Side-chain preferences of a minibinder against an Adineta LTD domain-containing protein

The starting design was a 65-residue minibinder that laid two helices across the strands and loops of its target, an LTD domain-containing protein from Adineta (possibly a single domain of it).

Target sequence: MEMNTNIDANASEQSNEIQAKPTVQRSAKGPVCIDECSFDGKYIQLANTSALKDADLSGWCLVRSIDNAPEISFTMPANCKLEKRKTVRIYAGNQDGGKSSCDLVSSDFDTWGVGHVIVTRLLNRDKDEKAVHIQRFLS

Starting design: NDYEFYRRLRAELDRYVKRYEKSKDKKEKKIYLLAAESLDYLIDGDNEKALKKYKEFKKFVKKNL

Here is the predicted structure of the unmutated complex.
Amino acid sequence: MEMNTNIDANASEQSNEIQAKPTVQRSAKGPVCIDECSFDGKYIQLANTSALKDADLSGWCLVRSIDNAPEISFTMPANCKLEKRKTVRIYAGNQDGGKSSCDLVSSDFDTWGVGHVIVTRLLNRDKDEKAVHIQRFLS
Amino acid sequence: NDYEFYRRLRAELDRYVKRYEKSKDKKEKKIYLLAAESLDYLIDGDNEKALKKYKEFKKFVKKNL
Repeated sequence: MEMNTNIDANASEQSNEIQAKPTVQRSAKGPVCIDECSFDGKYIQLANTSALKDADLSGWCLVRSIDNAPEISFTMPANCKLEKRKTVRIYAGNQDGGKSSCDLVSSDFDTWGVGHVIVTRLLNRDKDEKAVHIQRFLS
Repeated sequence: NDYEFYRRLRAELDRYVKRYEKSKDKKEKKIYLLAAESLDYLIDGDNEKALKKYKEFKKFVKKNL
């Protein structure tokens, strides 16, 4: 397949740089997983994959480490329930409209951050790791 | 690591839930629900409740409903 004639003039290398996508690895030890981490550090999305039970996330904690920087964290508020088969987004900073009434905002920082290796963990109230999401942009 | 173990358990749980939702036989539905509940407790790490549900599952199946 000959792609050189279409893009060899001036834009050919942009496609290659865009195609250098991050490697994403994610796992969960329970029904709640870290479903998505936005590339721009705007939000982290959790999903409850259980068809049977709502999840009580009150006091659970999201912790993010970017490269070798100190961790940042967000603790879920009281009465934080994630219904079966539903998702919730946790936004950094002040957010405009467009988020649902169930979504959360951390006002302690204005971004979840960006970097080359981004590790996000979900911890229960006992600080046991229940889910992990890893983005690697240089591998 | 143990994440792959839990992924396999989640897949098995989903299969039982789907069978439960599709079954029209009352006895079959109960079997699938008990299996799903046992796996759900096991995934949550509640080994005591998981074992209790597993024993209930085995007893119900043994009766040959």

On binder helix 1, Tyr3 lay against target residues Ser27, Ala28, Lys29 and Val132 and hydrogen-bonded to Glu129, while Asp2 and Glu21 formed salt bridges with the target's Lys29 and Arg85, respectively. On helix 2, Ile43 rested on the target's Gly30, and Asp40 and Asp44 paired with its Lys53. All structures were computed, and each outcome came from comparing predicted interfaces rather than from measurement. Each candidate was made from, and compared with, the incumbent, the best design up to that point.

The first candidate changed Arg7 to Asp, Leu13 to Met and Ile43 to Val, and its predicted affinity was far higher. On helix 1, Arg7 had lacked a steady partner, whereas Asp7 hydrogen-bonded to the target's Ser27 and Ala28 backbone. Met13 packed against the target's Thr49 where leucine had only grazed Leu52, and Val43 covered its Pro31 as well as Gly30. Binder Arg10 gained a hydrogen bond to the Gly30 backbone, although Asp2 and Asp40 lost their salt bridges. The new hydrogen bonds plausibly helped, but no single mutation could be credited. All three were carried forward.

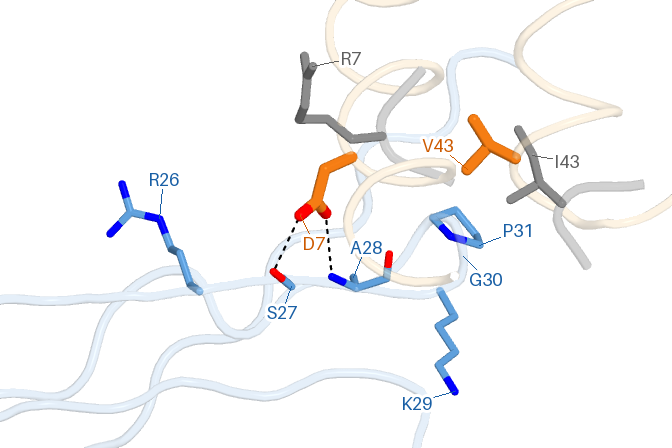
Ile43 to Val and Arg7 to Asp beside target residues Arg26 through Pro31, with old side chains gray, new ones orange and target residues blue. These views use one predicted model apiece and draw its polar contacts as dashes; the discussion ignores those that don't recur across predictions.

Changing Asp2 to Glu, Asp14 to Glu and Glu37 to Gln improved the modelled interface. Glu2 restored the salt bridge to the target's Lys29, perhaps through its longer reach. Position 14 on helix 1 still paired with the target's Arg85, and position 37 on helix 2 still lay against its Leu52. The three contributions were not separated, and this candidate became the incumbent.

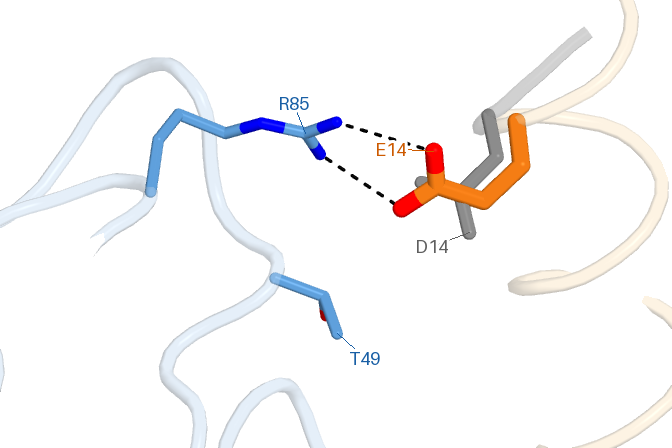
Asp14 to Glu, with target residues Thr49 and Arg85.

With Tyr3 to Gln alone, predicted binding was far weaker. The tyrosine had spanned the target's Ser27, Ala28, Lys29, Glu129, Ala131 and Val132, and without it the binder could not be placed reliably. Glutamine can form hydrogen bonds, but it probably could not replace the broad packing surface of the ring. Tyr3 was retained.

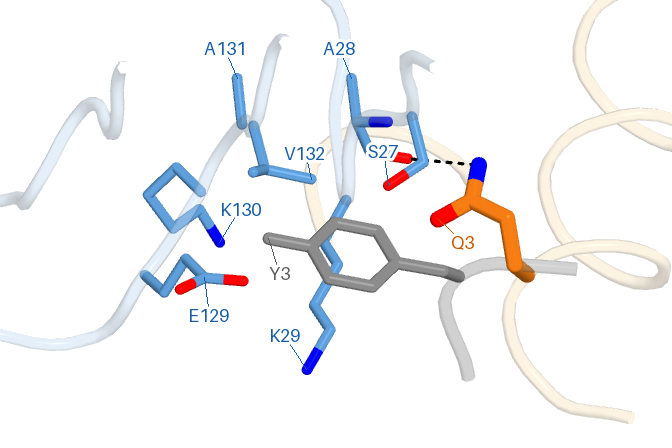
Tyr3 to Gln, with target residues Ser27 through Lys29 and Glu129 through Val132.

A candidate combining Tyr3 to Lys, Glu4 to Asp and Tyr41 to Phe was predicted to bind far worse and was discarded. Its placement was uncertain. In the incumbent, Glu4 had no steady contact and Tyr41, on helix 2, touched the target's Leu52. Both of those mutations were conservative, making the loss of Tyr3 the likeliest cause.

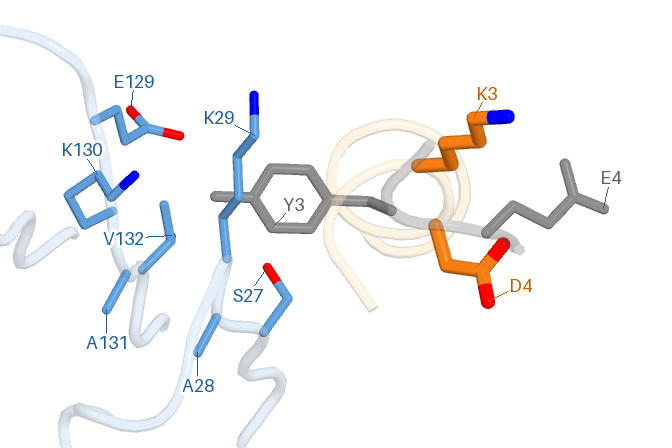
Tyr3 to Lys and Glu4 to Asp, with target residues including Lys29 and Glu129.

When Tyr3 to Arg was joined by Glu14 to Pro and Val43 to Arg, the modelled interface deteriorated sharply, and the incumbent stood. No dependable pose emerged. Besides removing the ring, the mutations put a helix-disrupting proline in place of the partner of target Arg85, and a bulky charge where valine had met Gly30 and Pro31. Any of these could have contributed.

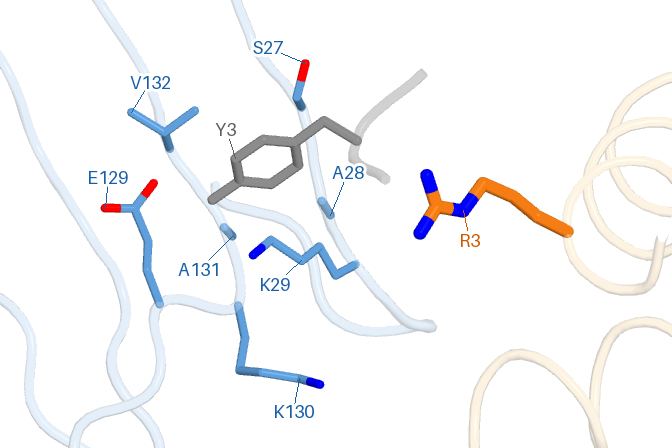
Tyr3 to Arg, laid onto the earlier design's pose, near target residues Ser27, Lys29 and Glu129.

Tyr3 to Glu, Arg10 to Val and Val43 to Leu were together predicted to be very harmful and were dropped. The new contacts could not be established. Arg10, on helix 1, had hydrogen-bonded to the target backbone at Ala28 and Gly30 and packed against Ala28, Cys33 and Thr49. A valine side chain cannot donate such bonds, which may have compounded the loss of Tyr3.

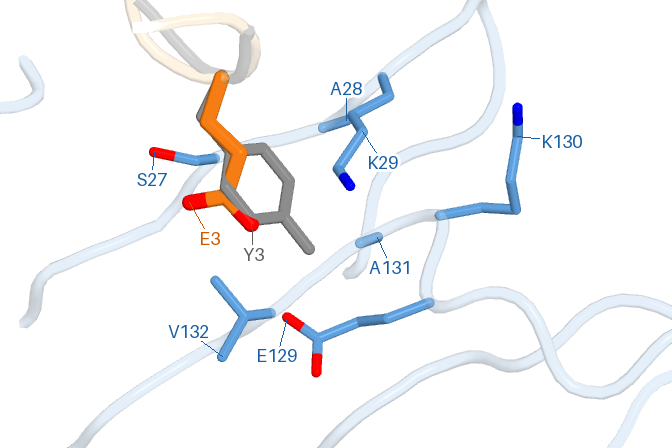
Tyr3 to Glu, superimposed on the earlier design's pose, near target residues Ala28, Glu129 and Val132.

The single mutation Asp7 to Leu gave a much lower predicted affinity. Leucine has no polar group to take over the hydrogen bonds to the target's Ser27 and Ala28 backbone, and the binder no longer had a well-defined position. This strand apparently needed a polar partner, and Asp7 stayed.

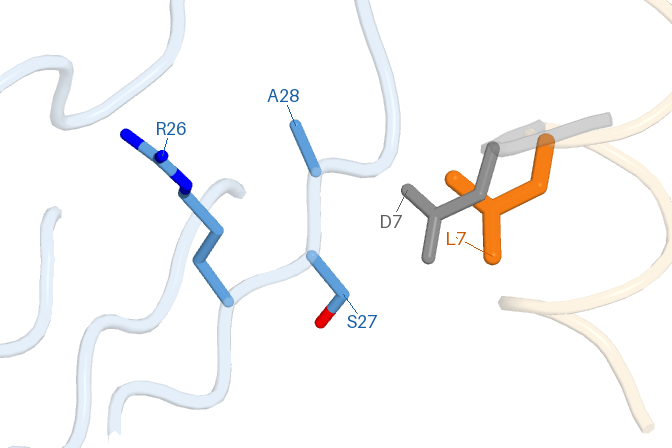
Asp7 to Leu, with target residues Arg26, Ser27 and Ala28.

After Arg8 to Asn, Met13 to Arg and Asp44 to Glu, predicted binding was weaker. Position 8 made no steady contact in either form. Arg13 hydrogen-bonded to the target's Thr49 but brought a positive charge close to its Arg85. Glu44 touched the target's Pro31 and Lys53 without the former salt bridge, and binder Asp40 lost hold of Ser50. Repulsion and the lost contacts may have outweighed the new bonds. The candidate was set aside.

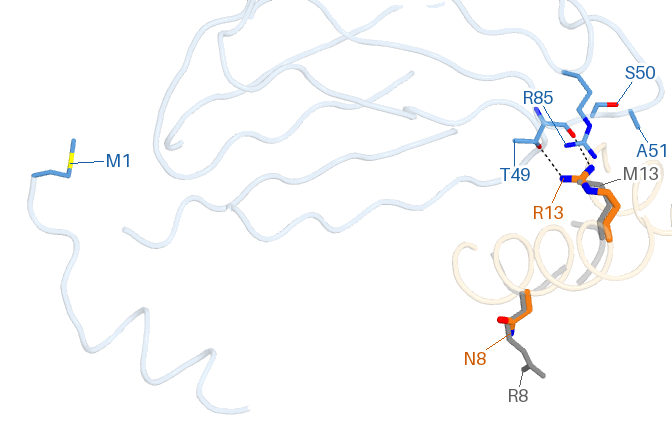
Met13 to Arg and Arg8 to Asn, with target residues including Thr49, Ser50 and Arg85.

The combination of Tyr3 to Leu, Asp40 to Asn and Asp44 to Glu was predicted to bind much worse and was not adopted. It yielded no trustworthy arrangement, suggesting that hydrophobicity alone might not suffice at position 3. However, Asp40 had hydrogen-bonded to the target's Ser50 and Ala51 backbone, so the helix 2 mutations could also have mattered.

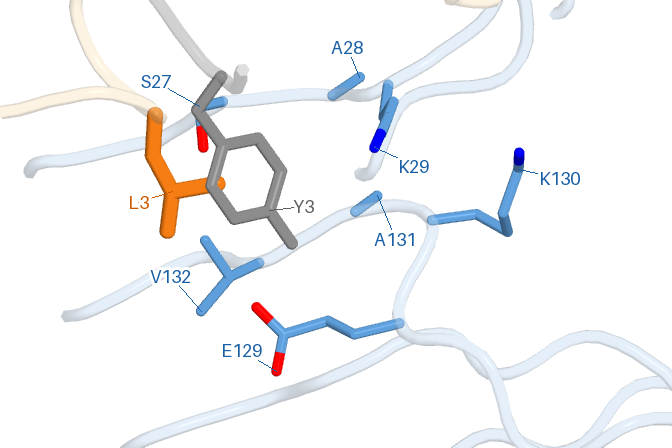
Tyr3 to Leu, with target residues including Ala28, Ala131 and Val132.

With Tyr3 to Lys, Glu14 to Thr and Val17 to Gln, all on helix 1, predicted affinity was far lower. How this candidate sat was unclear. Val17 had only brushed the target's Arg85, so losing the ring and the acid that paired with Arg85 seemed more important. The incumbent was unchanged.

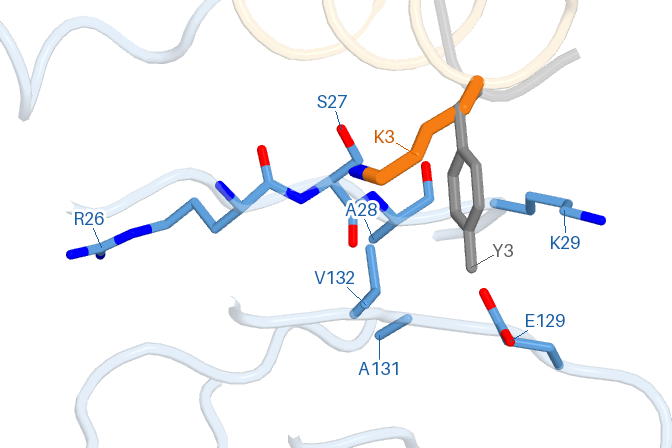
Tyr3 to Lys, placed on the earlier design's pose, near target residues Arg26 through Lys29 and Glu129.

Val17 to Tyr, made alone, improved the modelled interface greatly. Where valine had scarcely reached the target, tyrosine packed against its Ala51, and binder Tyr41 and Asp44 gained packing against Lys53. The larger side chain probably filled a gap and helped seat both helices on this loop. This candidate became the incumbent.

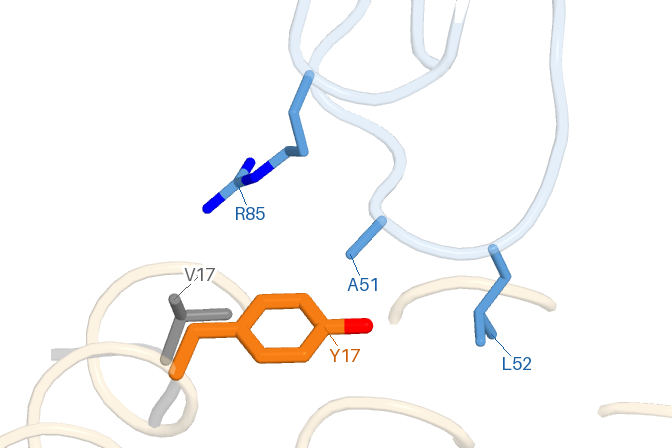
Val17 to Tyr, with target residues Ala51, Leu52 and Arg85.

Glu2 to Arg left predicted affinity about the same. The residue exchanged a salt bridge with the target's Lys29 for one with Glu129, while approaching the like charge of Arg121. Binder Tyr3 gained a backbone hydrogen bond to Ser27 but left Ala131 and Val132, and Tyr41 lost contact with Lys53. Gains and losses seemed to cancel, and Glu2 was kept.

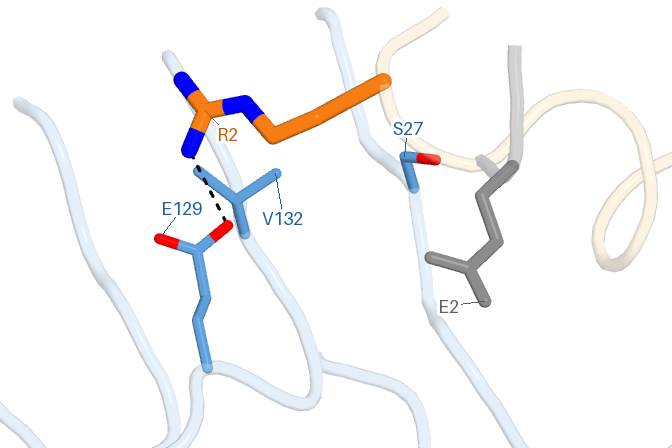
Glu2 to Arg, with the old binder laid onto the new pose, near target residues Ser27, Glu129 and Val132.

A candidate carrying Asp7 to Glu, Glu28 to Asp and Val43 to Ala showed far weaker predicted binding and was rejected. It could not be positioned with confidence. Binder Glu28, on helix 2, had made no steady contact, so suspicion fell on the longer acid facing the target's Ser27 and on the reduced cover for its Gly30 and Pro31.

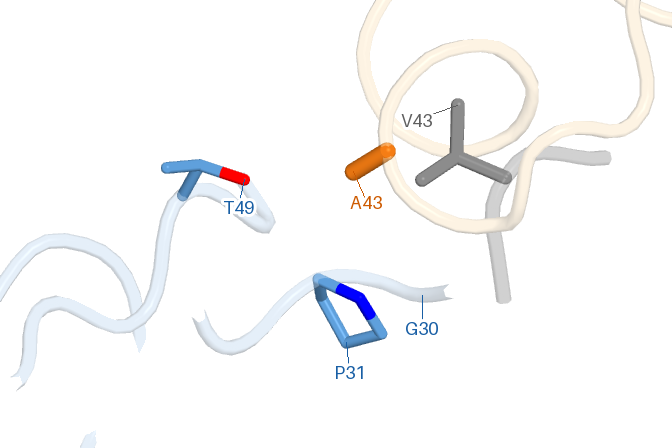
Val43 to Ala, with target residues Gly30, Pro31 and Thr49.

On its own, Asp44 to Glu was predicted to be harmless, though it offered no gain and was not kept. Glutamate gave up the salt bridge to the target's Lys53 but packed against both Lys53 and Pro31. The earlier setbacks that included this mutation therefore probably owed more to its companions.

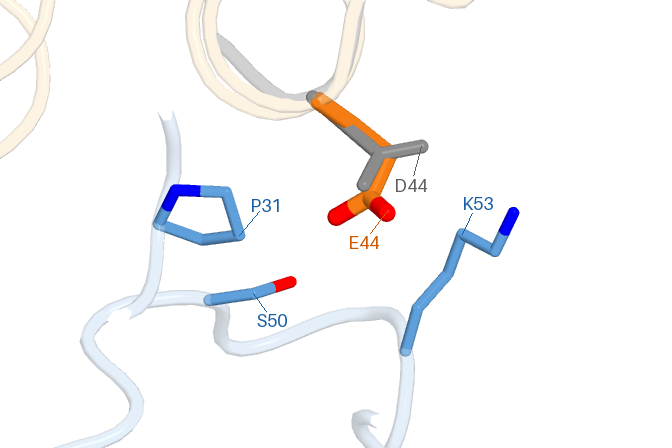
Asp44 to Glu, with target residues Pro31, Ser50 and Lys53.

With Met13 to Gln, Tyr41 to Leu and Val43 to Gln, the modelled interface deteriorated, and the incumbent remained. Gln13 traded packing against the target's Thr49 for a hydrogen bond to its backbone, Leu41 kept Leu52 but lost Lys53, and Gln43 set a polar group against Gly30 and Pro31. Elsewhere, binder Tyr17 and Gln37 gained contacts while Tyr3, Arg10 and Asp40 lost some. Poorer nonpolar packing was a possible cause.

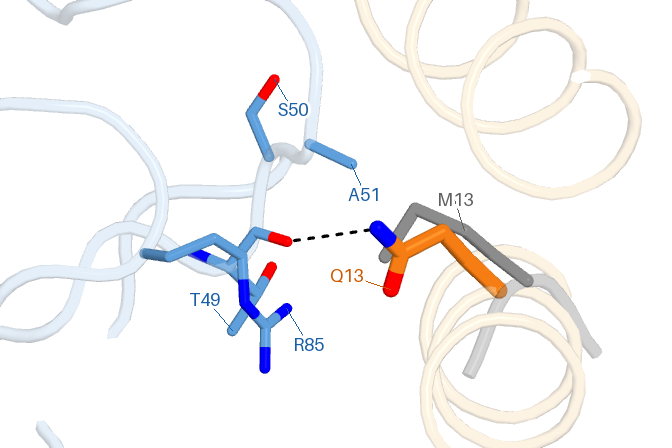
Met13 to Gln, with target residues Thr49, Ser50, Ala51 and Arg85.

For Asp7 to Glu alone, predicted binding was essentially unchanged, and Asp7 was retained. Glutamate preserved the hydrogen bonds to the target's Ser27 and Ala28, while binder Arg10 gained one to Thr49 and Tyr3 lost contact with Ala131. This tolerance made Val43 to Ala the leading suspect in the earlier combination, although that mutation was never isolated.

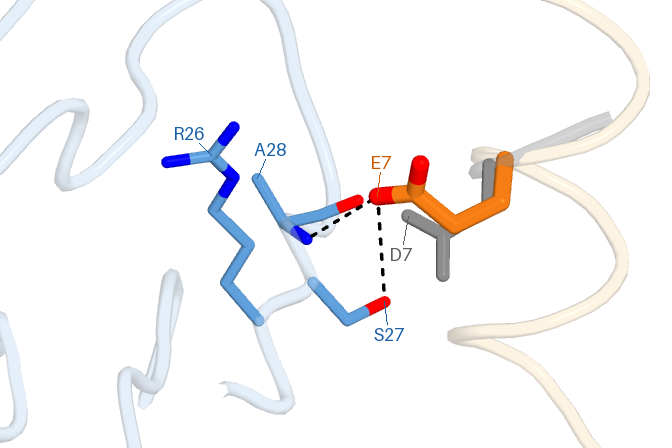
Asp7 to Glu, with target residues Arg26, Ser27 and Ala28.

The best design overall was the candidate that introduced Tyr17, which also carried Glu2, Asp7, Met13, Glu14, Gln37 and Val43. Its interface was modelled with confidence, and it was predicted to bind far better than the starting design.

Final design: NEYEFYDRLRAEMERYYKRYEKSKDKKEKKIYLLAAQSLDYLVDGDNEKALKKYKEFKKFVKKNL

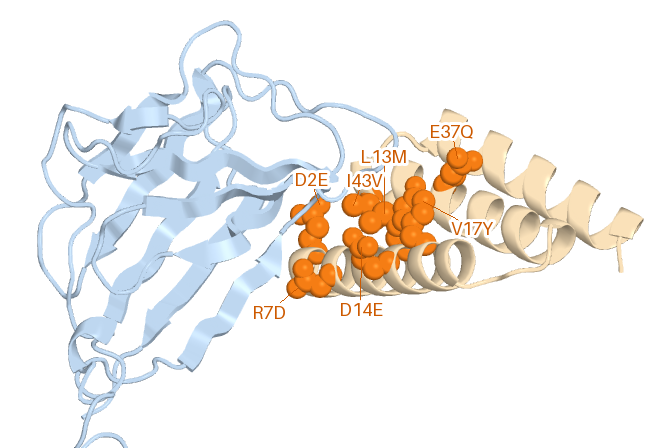
The final complex, with the target pale blue, the binder pale orange and side chains that differ from the start as orange spheres.

On helix 1, the predictions favored tyrosine at position 3, spanning the target segments around Ala28 and Glu129, an acid of either length at position 7, facing Ser27, and tyrosine at position 17, against Ala51. Single mutations supported each of these. Combined mutations pointed less firmly to arginine at position 10 for the target backbone, methionine at 13 against Thr49, an acid at 14 for Arg85 and, on helix 2, aspartate at 40 by Ser50 and a compact nonpolar valine at 43 over Gly30 and Pro31. Position 2 tolerated either charge, and position 44 either acid. The predictions disfavored losing the ring at position 3 or placing leucine at 7 and, more tentatively, a positive charge near the target's Arg85, proline within helix 1, and a very small or polar side chain at 43.